The target is a phage protein from Baoshanvirus, or possibly one domain of it: MITEKQNHFIDVLESKGLEVIIEGNSVIVNDTEGNFTTMEFLEDDYIEFSDRHLRGKEFSLDQVHTLMVTILNKFRI

The starting design is a helical minibinder of 81 residues: MSRAARARRRRAERRQIAREAALALRVLRKALAEGRSDAEITRVGRKLLRNIFEQSPDVDEEEQTRRVEEAIRRVLARRRQ

The site on the target spans strands bearing Ile21, Ile28, Phe36 and the acidic Glu19 and Glu23, together with loops bearing Thr32, Glu33, Gly34, Arg52 and Arg55. The binder faces it with its first two helices. All structures and effects on binding described here come from computer prediction, not laboratory measurement. Each mutant is built on the best design so far, the incumbent, and compared with it.

The first mutant changes binder Pro57 to Thr, and modeling suggests that it retains its affinity. This loop proline only grazes target Ser50, Arg52 and Arg55, and threonine grazes Arg55 alone. Neither appears to supply much of the interface, and the starting design remains the incumbent.

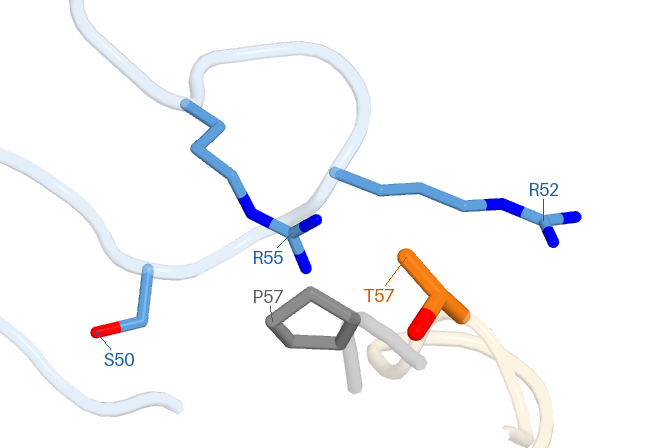
Pro57 to Thr near target Ser50, Arg52 and Arg55, with the old side chain gray, the new one orange and target residues blue. Throughout, dashed lines are the polar contacts of just the one model drawn; the description keeps to bonds found in a majority of the models.

With binder Arg80 changed to Ala, the target is predicted to be engaged as well as by the incumbent. The position lies in the third helix, where neither side chain makes lasting contact with the target. The swap is not kept.

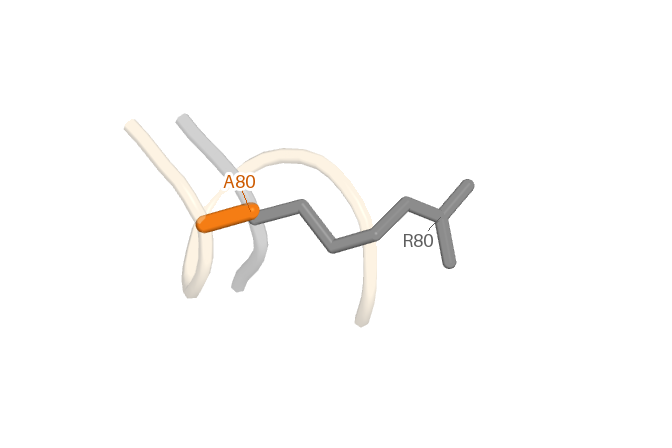
Arg80 to Ala, with no target residue close enough to draw.

After binder Ile52 to Ser, predicted binding is essentially unchanged. Isoleucine in the second helix rests against target Phe36, and the small, polar serine still touches that ring. A large hydrophobic group seems unnecessary here, but without a gain Ile52 stays.

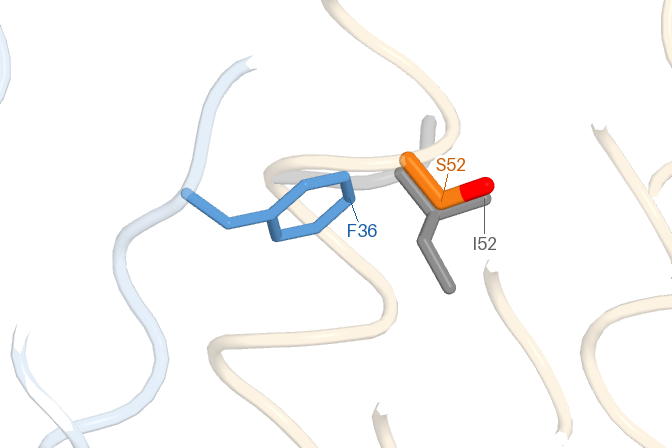
Ile52 to Ser beside target Phe36.

After Ser56 to Asp, the binder is modeled to hold the target far more tightly. The loop serine brushes target Phe36 and Arg52, whereas aspartate has no steady contact, so its own interactions do not explain the gain. The whole pose shifts, however. Binder Leu23 leaves target Asn30 and Phe36 and gains Ser26, while binder Arg26 moves its salt bridge from target Glu19 to Glu23. The benefit may come from this reseating. The mutant becomes the incumbent.

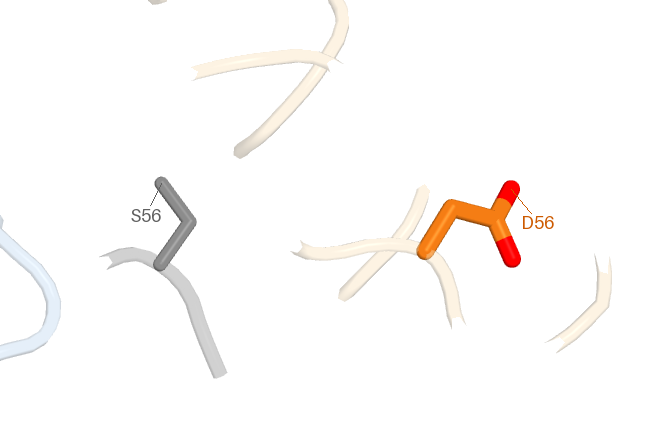
Ser56 to Asp, with the old binder laid onto the new pose and no target residue close enough to draw.

For the binder's Glu20 to Ala mutant, computed engagement likely remains steady. The glutamate, in the first helix, skims target Phe36, Thr38, Ser50, Asp51 and Arg55, and alanine skims only Thr38. Little seems to be lost, and new contacts elsewhere, including a salt bridge from binder Arg19 to target Glu40, bring no net advantage. The incumbent stands.

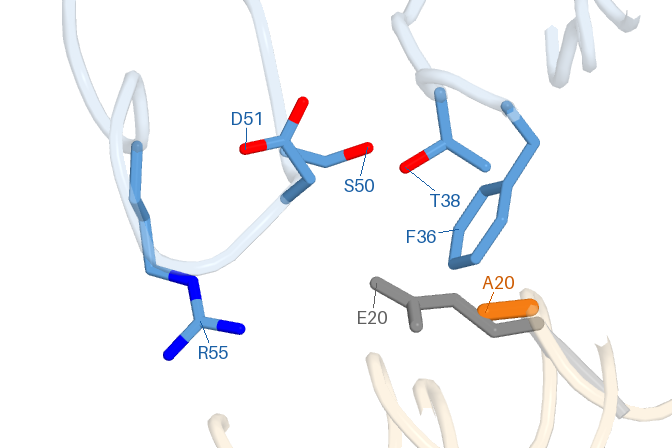
Glu20 to Ala near target Phe36, Thr38, Ser50, Asp51 and Arg55.

Modeling suggests that the binder also keeps its affinity upon Glu20 to Gln. The neutral amide forms a hydrogen bond to the backbone of target Ser50, while binder Glu54 loses its salt bridge to target Arg52. These changes may offset each other, and Glu20 stays.

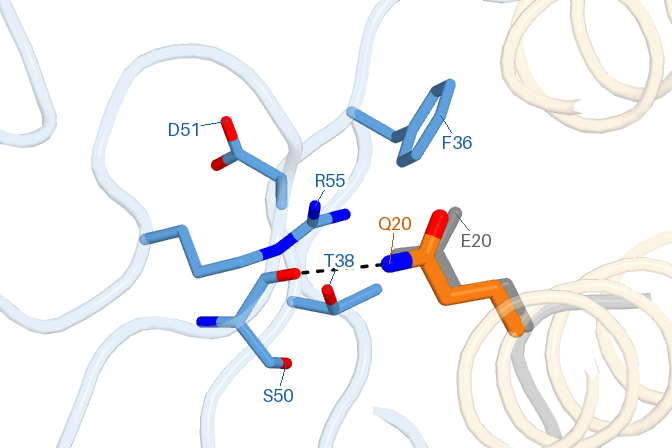
Glu20 to Gln near target Phe36, Thr38, Ser50, Asp51 and Arg55.

With Arg26 to Ala and Gln55 to Glu both in the binder, the target is predicted to be engaged better than by the incumbent. Alanine gives up the arginine's contact with target Ile21 and its salt bridge to Glu23, but still touches Glu23. Nearby, binder Leu23 gains contacts with target Glu23 and Val27. In the second helix, Glu55 still lies against target Arg52 and turns a hydrogen bond with target Arg55 into a salt bridge. This mutant alone cannot apportion the credit, and both swaps are carried forward.

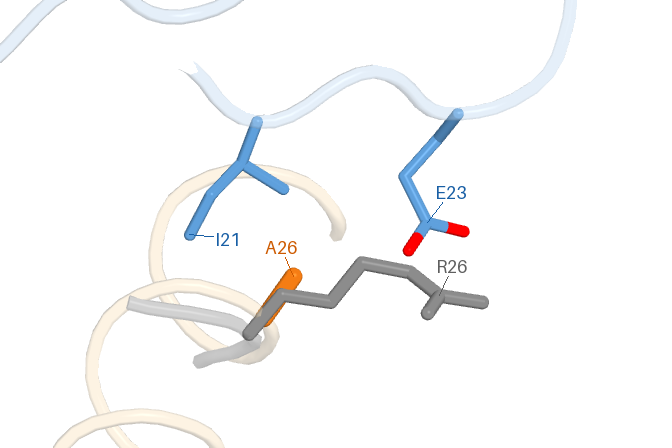
Arg26 to Ala beside target Ile21 and Glu23.

When binder Glu55 reverts to Gln, predicted binding is about the same. The salt bridge to target Arg55 becomes a hydrogen bond again, and binder Glu54 regains its pairing with target Arg52. The previous gain therefore seems to owe more to Ala26, perhaps because a short side chain lets the first helix settle against the strands. The incumbent keeps Glu55.

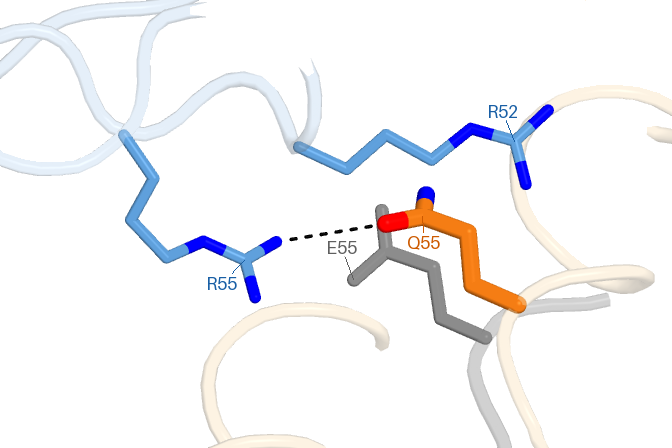
Glu55 to Gln beside target Arg52 and Arg55.

After Leu23 to Glu together with Arg43 to Leu, the binder is expected to hold on far more loosely, and no reliable pose emerges. Binder Leu23 had nestled among target Glu23, Ser26, Val27, Ile28 and Thr38, whereas binder Arg43 only brushed target Glu33. Burying a carboxylate beside a target glutamate is a plausible cause, although the swaps are not tested separately. Both are discarded.

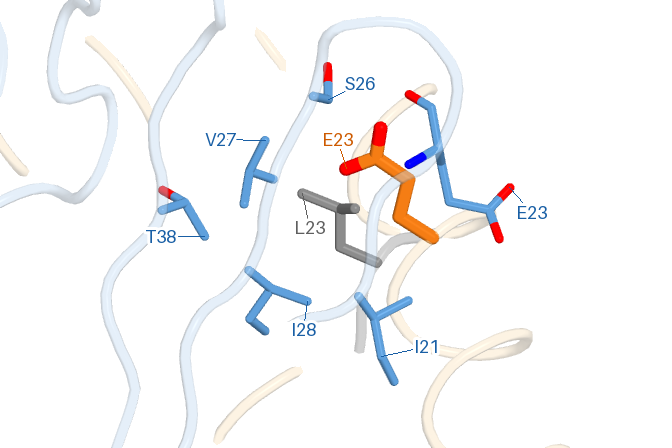
Leu23 to Glu, laid onto the earlier pose, among target Ile21, Glu23, Ser26, Val27, Ile28 and Thr38.

In the binder's Val27 to Ile mutant, modeled engagement fades sharply. Both side chains, in the first helix, meet target Ile21, Ile28 and Asn30. Yet binder Leu23 loses target Ser26 and Val27, and binder Glu20 loses the salt bridge it makes to target Arg55 in the incumbent. One extra carbon may be enough to wedge the helix out of a close fit, so valine stays.

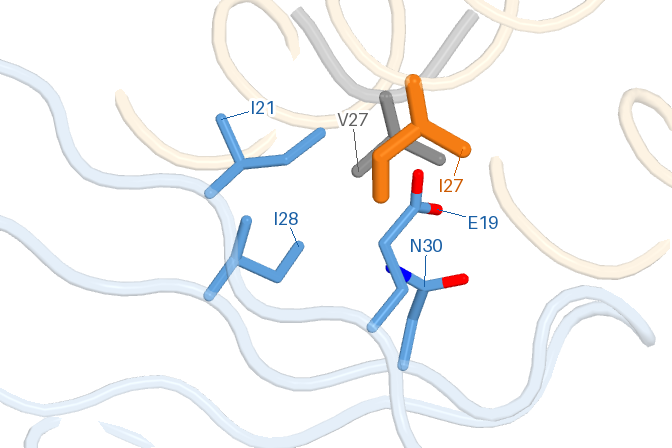
Val27 to Ile among target Glu19, Ile21, Ile28 and Asn30.

Modeling suggests that the binder loses affinity upon Arg36 to Asp. This loop arginine donates a hydrogen bond to the backbone of target Thr32. Aspartate cannot do so, makes no lasting contact, and may be repelled by nearby target Glu33. Binder Lys30 and Glu20 also lose their salt bridges, and although binder Arg43 takes over the bond to Thr32, the swap is rejected.

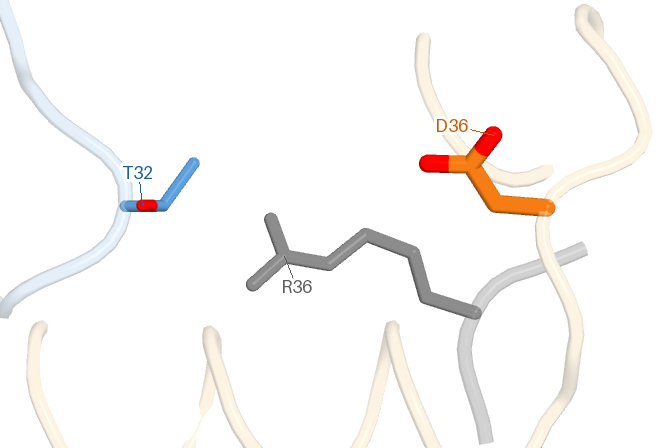
Arg36 to Asp near target Thr32.

With binder Glu20 changed to Tyr, the target is predicted to be engaged less well. Tyrosine trades the salt bridge to target Arg55 for packing against Thr38 and Ser50 and a hydrogen bond to Glu40. Meanwhile binder Leu23 loses target Thr38, and binder Ala26 loses target Glu23. Since alanine and glutamine were tolerated in an earlier incumbent, the ring's bulk is a likelier culprit than the missing charge. Glu20 remains.

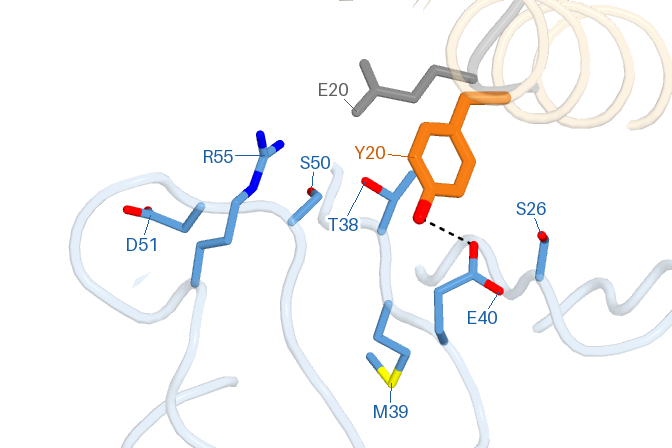
Glu20 to Tyr near target Ser26, Thr38, Glu40, Ser50 and Arg55.

After binder Asn51 to Glu combined with Ile52 to Gly, predicted binding is greatly reduced, with no dependable pose. Both original residues lean on target Phe36. Serine was acceptable at position 52, but glycine has no side chain and destabilizes helices, while glutamate would put a charge against the ring. Either or both could be responsible, and neither is kept.

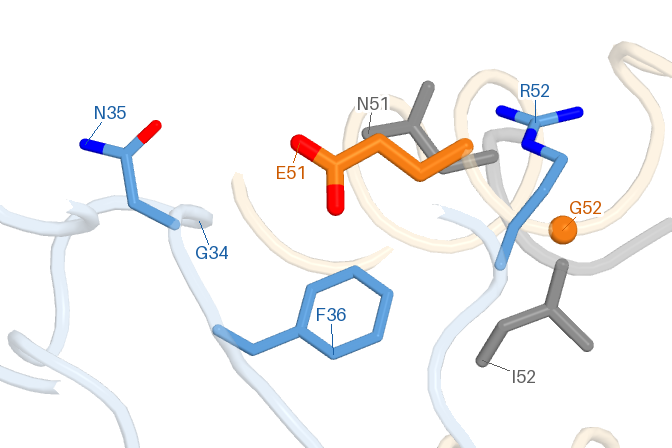
Asn51 to Glu and Ile52 to Gly, laid onto the earlier pose, near target Gly34, Asn35, Phe36 and Arg52.

After Ala26 to Arg and Val27 to Tyr, the binder's modeled hold is far looser than the incumbent's. Arginine touches target Ile21 instead of Glu23. Tyrosine keeps target Ile21 and reaches Glu19, but abandons Ile28 and Asn30, and binder Leu23 loses target Val27 and Thr38. The result fits the inference that this helix face needs small side chains, though the blame cannot be divided. The incumbent stands.

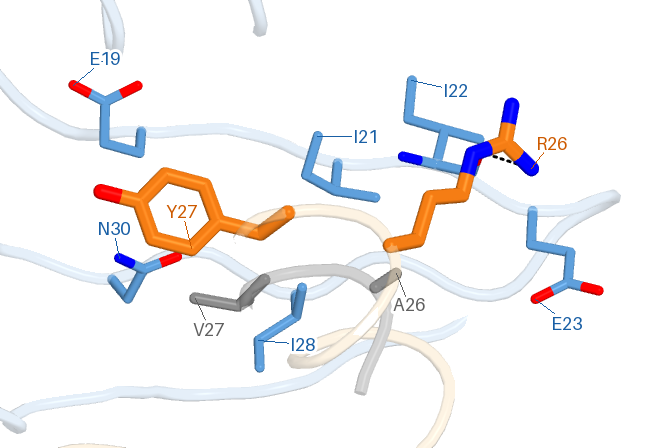
Ala26 to Arg and Val27 to Tyr near target Glu19, Ile21, Glu23, Ile28 and Asn30.

For the binder's Leu48 to Met mutant, computed engagement likely intensifies. Both residues reach from the second helix to target Gly34 and Phe36, so the contacts alone do not explain the gain. Flexible, unbranched methionine may mold itself better to the glycine backbone and aromatic ring. This mutant becomes the incumbent.

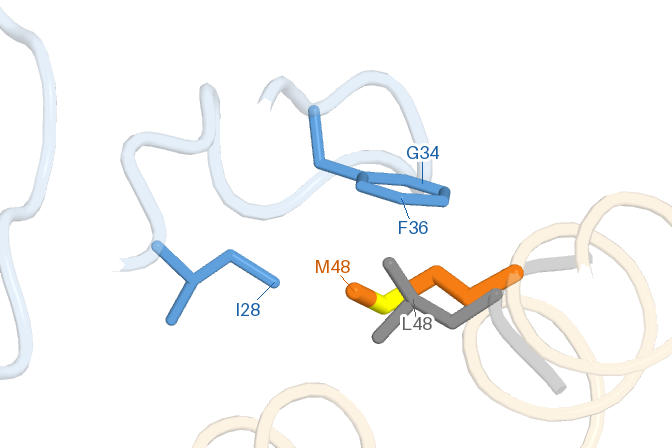
Leu48 to Met beside target Ile28, Gly34 and Phe36.

Modeling suggests that the binder loses much of its affinity upon Met48 to Pro, and no pose is found with confidence. Proline lacks methionine's reach toward target Gly34 and Phe36. It also lacks a backbone amide hydrogen and probably distorts the second helix. Met48 stays.

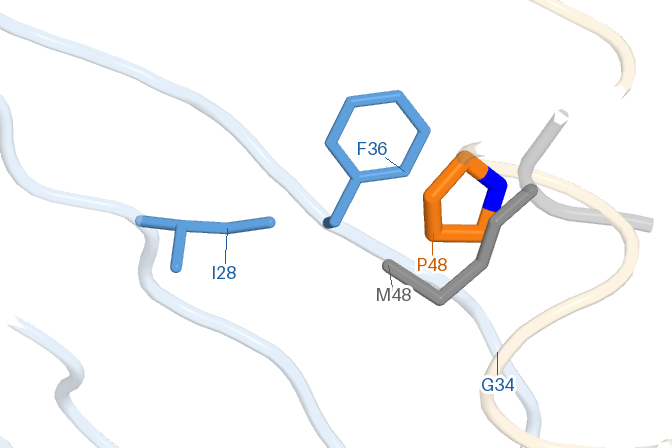
Met48 to Pro near target Ile28, Gly34 and Phe36.

With binder Leu23 changed to Arg, the target is predicted to be engaged far worse. Arginine still meets target Ile28 and Thr38 and hydrogen bonds to Thr38 and Ser50, but gives up Glu23, Ser26 and Val27. Binder Ala26 and Val27 lose target Glu23 and Ile21, respectively. The new polar bonds apparently cannot replace leucine's close packing, and the swap is dropped.

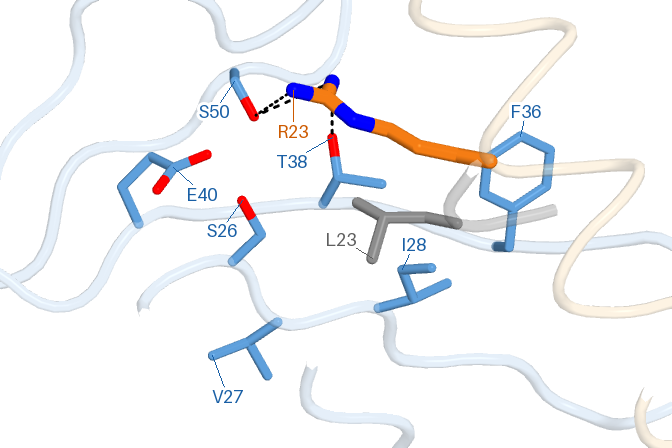
Leu23 to Arg among target Ser26, Val27, Ile28, Phe36, Thr38, Glu40 and Ser50.

After binder Lys30 to Leu along with Glu55 to Lys, predicted binding is roughly unchanged. Leucine preserves the packing against target Glu19 and Ile21 without the salt bridge to Glu19. Lys55 makes no steady contact, perhaps repelled by target Arg52 and Arg55, and binder Glu20 also loses target Arg55. These salt bridges look dispensable, although one swap could be masking the other. The incumbent is retained.

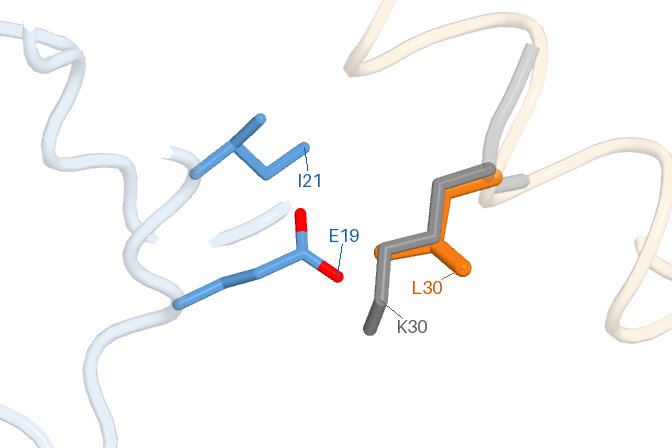
Lys30 to Leu beside target Glu19 and Ile21.

After Leu23 to Val, the binder is expected to hold the target far more loosely. The shorter valine touches target Ile28, Phe36 and Thr38 but misses Glu23, Ser26 and Val27, and binder Ala26 and Val27 again lose contacts. Hydrophobicity alone seems insufficient, since the position appears to need leucine's length and shape. Leu23 stays.

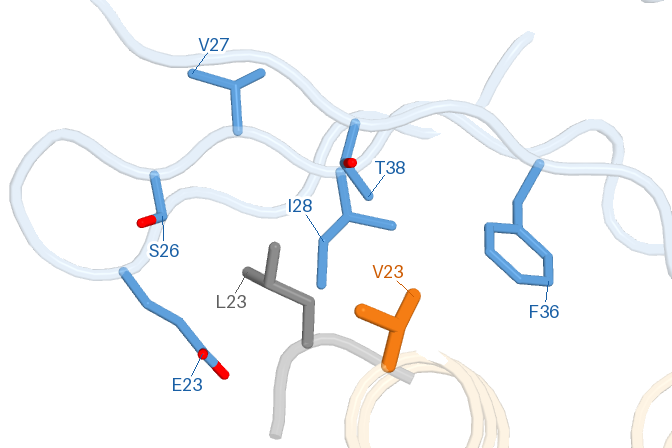
Leu23 to Val among target Glu23, Ser26, Val27, Ile28, Phe36 and Thr38.

The best design overall carries Arg26 to Ala, Leu48 to Met, Gln55 to Glu and Ser56 to Asp. Its interface is modeled with confidence, and it is predicted to bind far better than the starting design.

Its sequence is: MSRAARARRRRAERRQIAREAALALAVLRKALAEGRSDAEITRVGRKMLRNIFEEDPDVDEEEQTRRVEEAIRRVLARRRQ

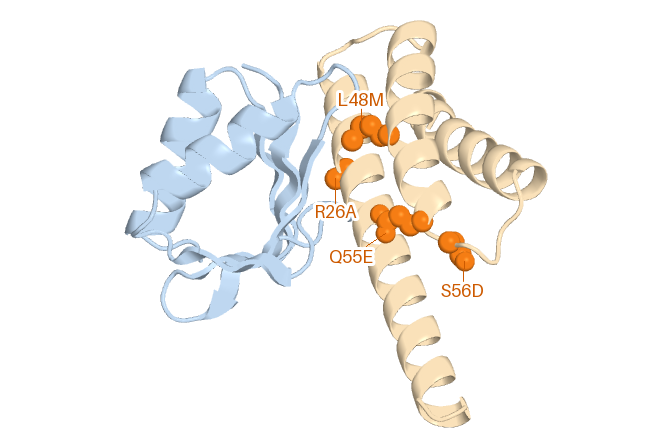
The final complex, with the target pale blue, the binder pale orange and side chains that differ from the start as orange spheres.

Against this target, the predictions favor closely fitted nonpolar side chains at the center. On the binder's first helix, that means leucine at position 23 against target Ser26, Val27, Ile28 and Thr38, valine at 27 against target Ile21, Ile28 and Asn30, and probably a small residue at 26. On the second helix, they favor methionine at 48 over target Gly34 and Phe36. In the binder's loops, they favor arginine at 36, bonded to the backbone of target Thr32, and aspartate at 56, whose large benefit appears indirect.

The binder's salt bridges from positions 20, 30 and 55 seem more negotiable. The predictions disfavor charge or a shorter side chain at binder position 23, added bulk at 27, a large ring at 20, an acid at 36, proline at 48, and glutamate at 51 combined with glycine at 52. Above all, they favor keeping the first helix snugly seated on the target's strands over adding polar contacts that disturb it.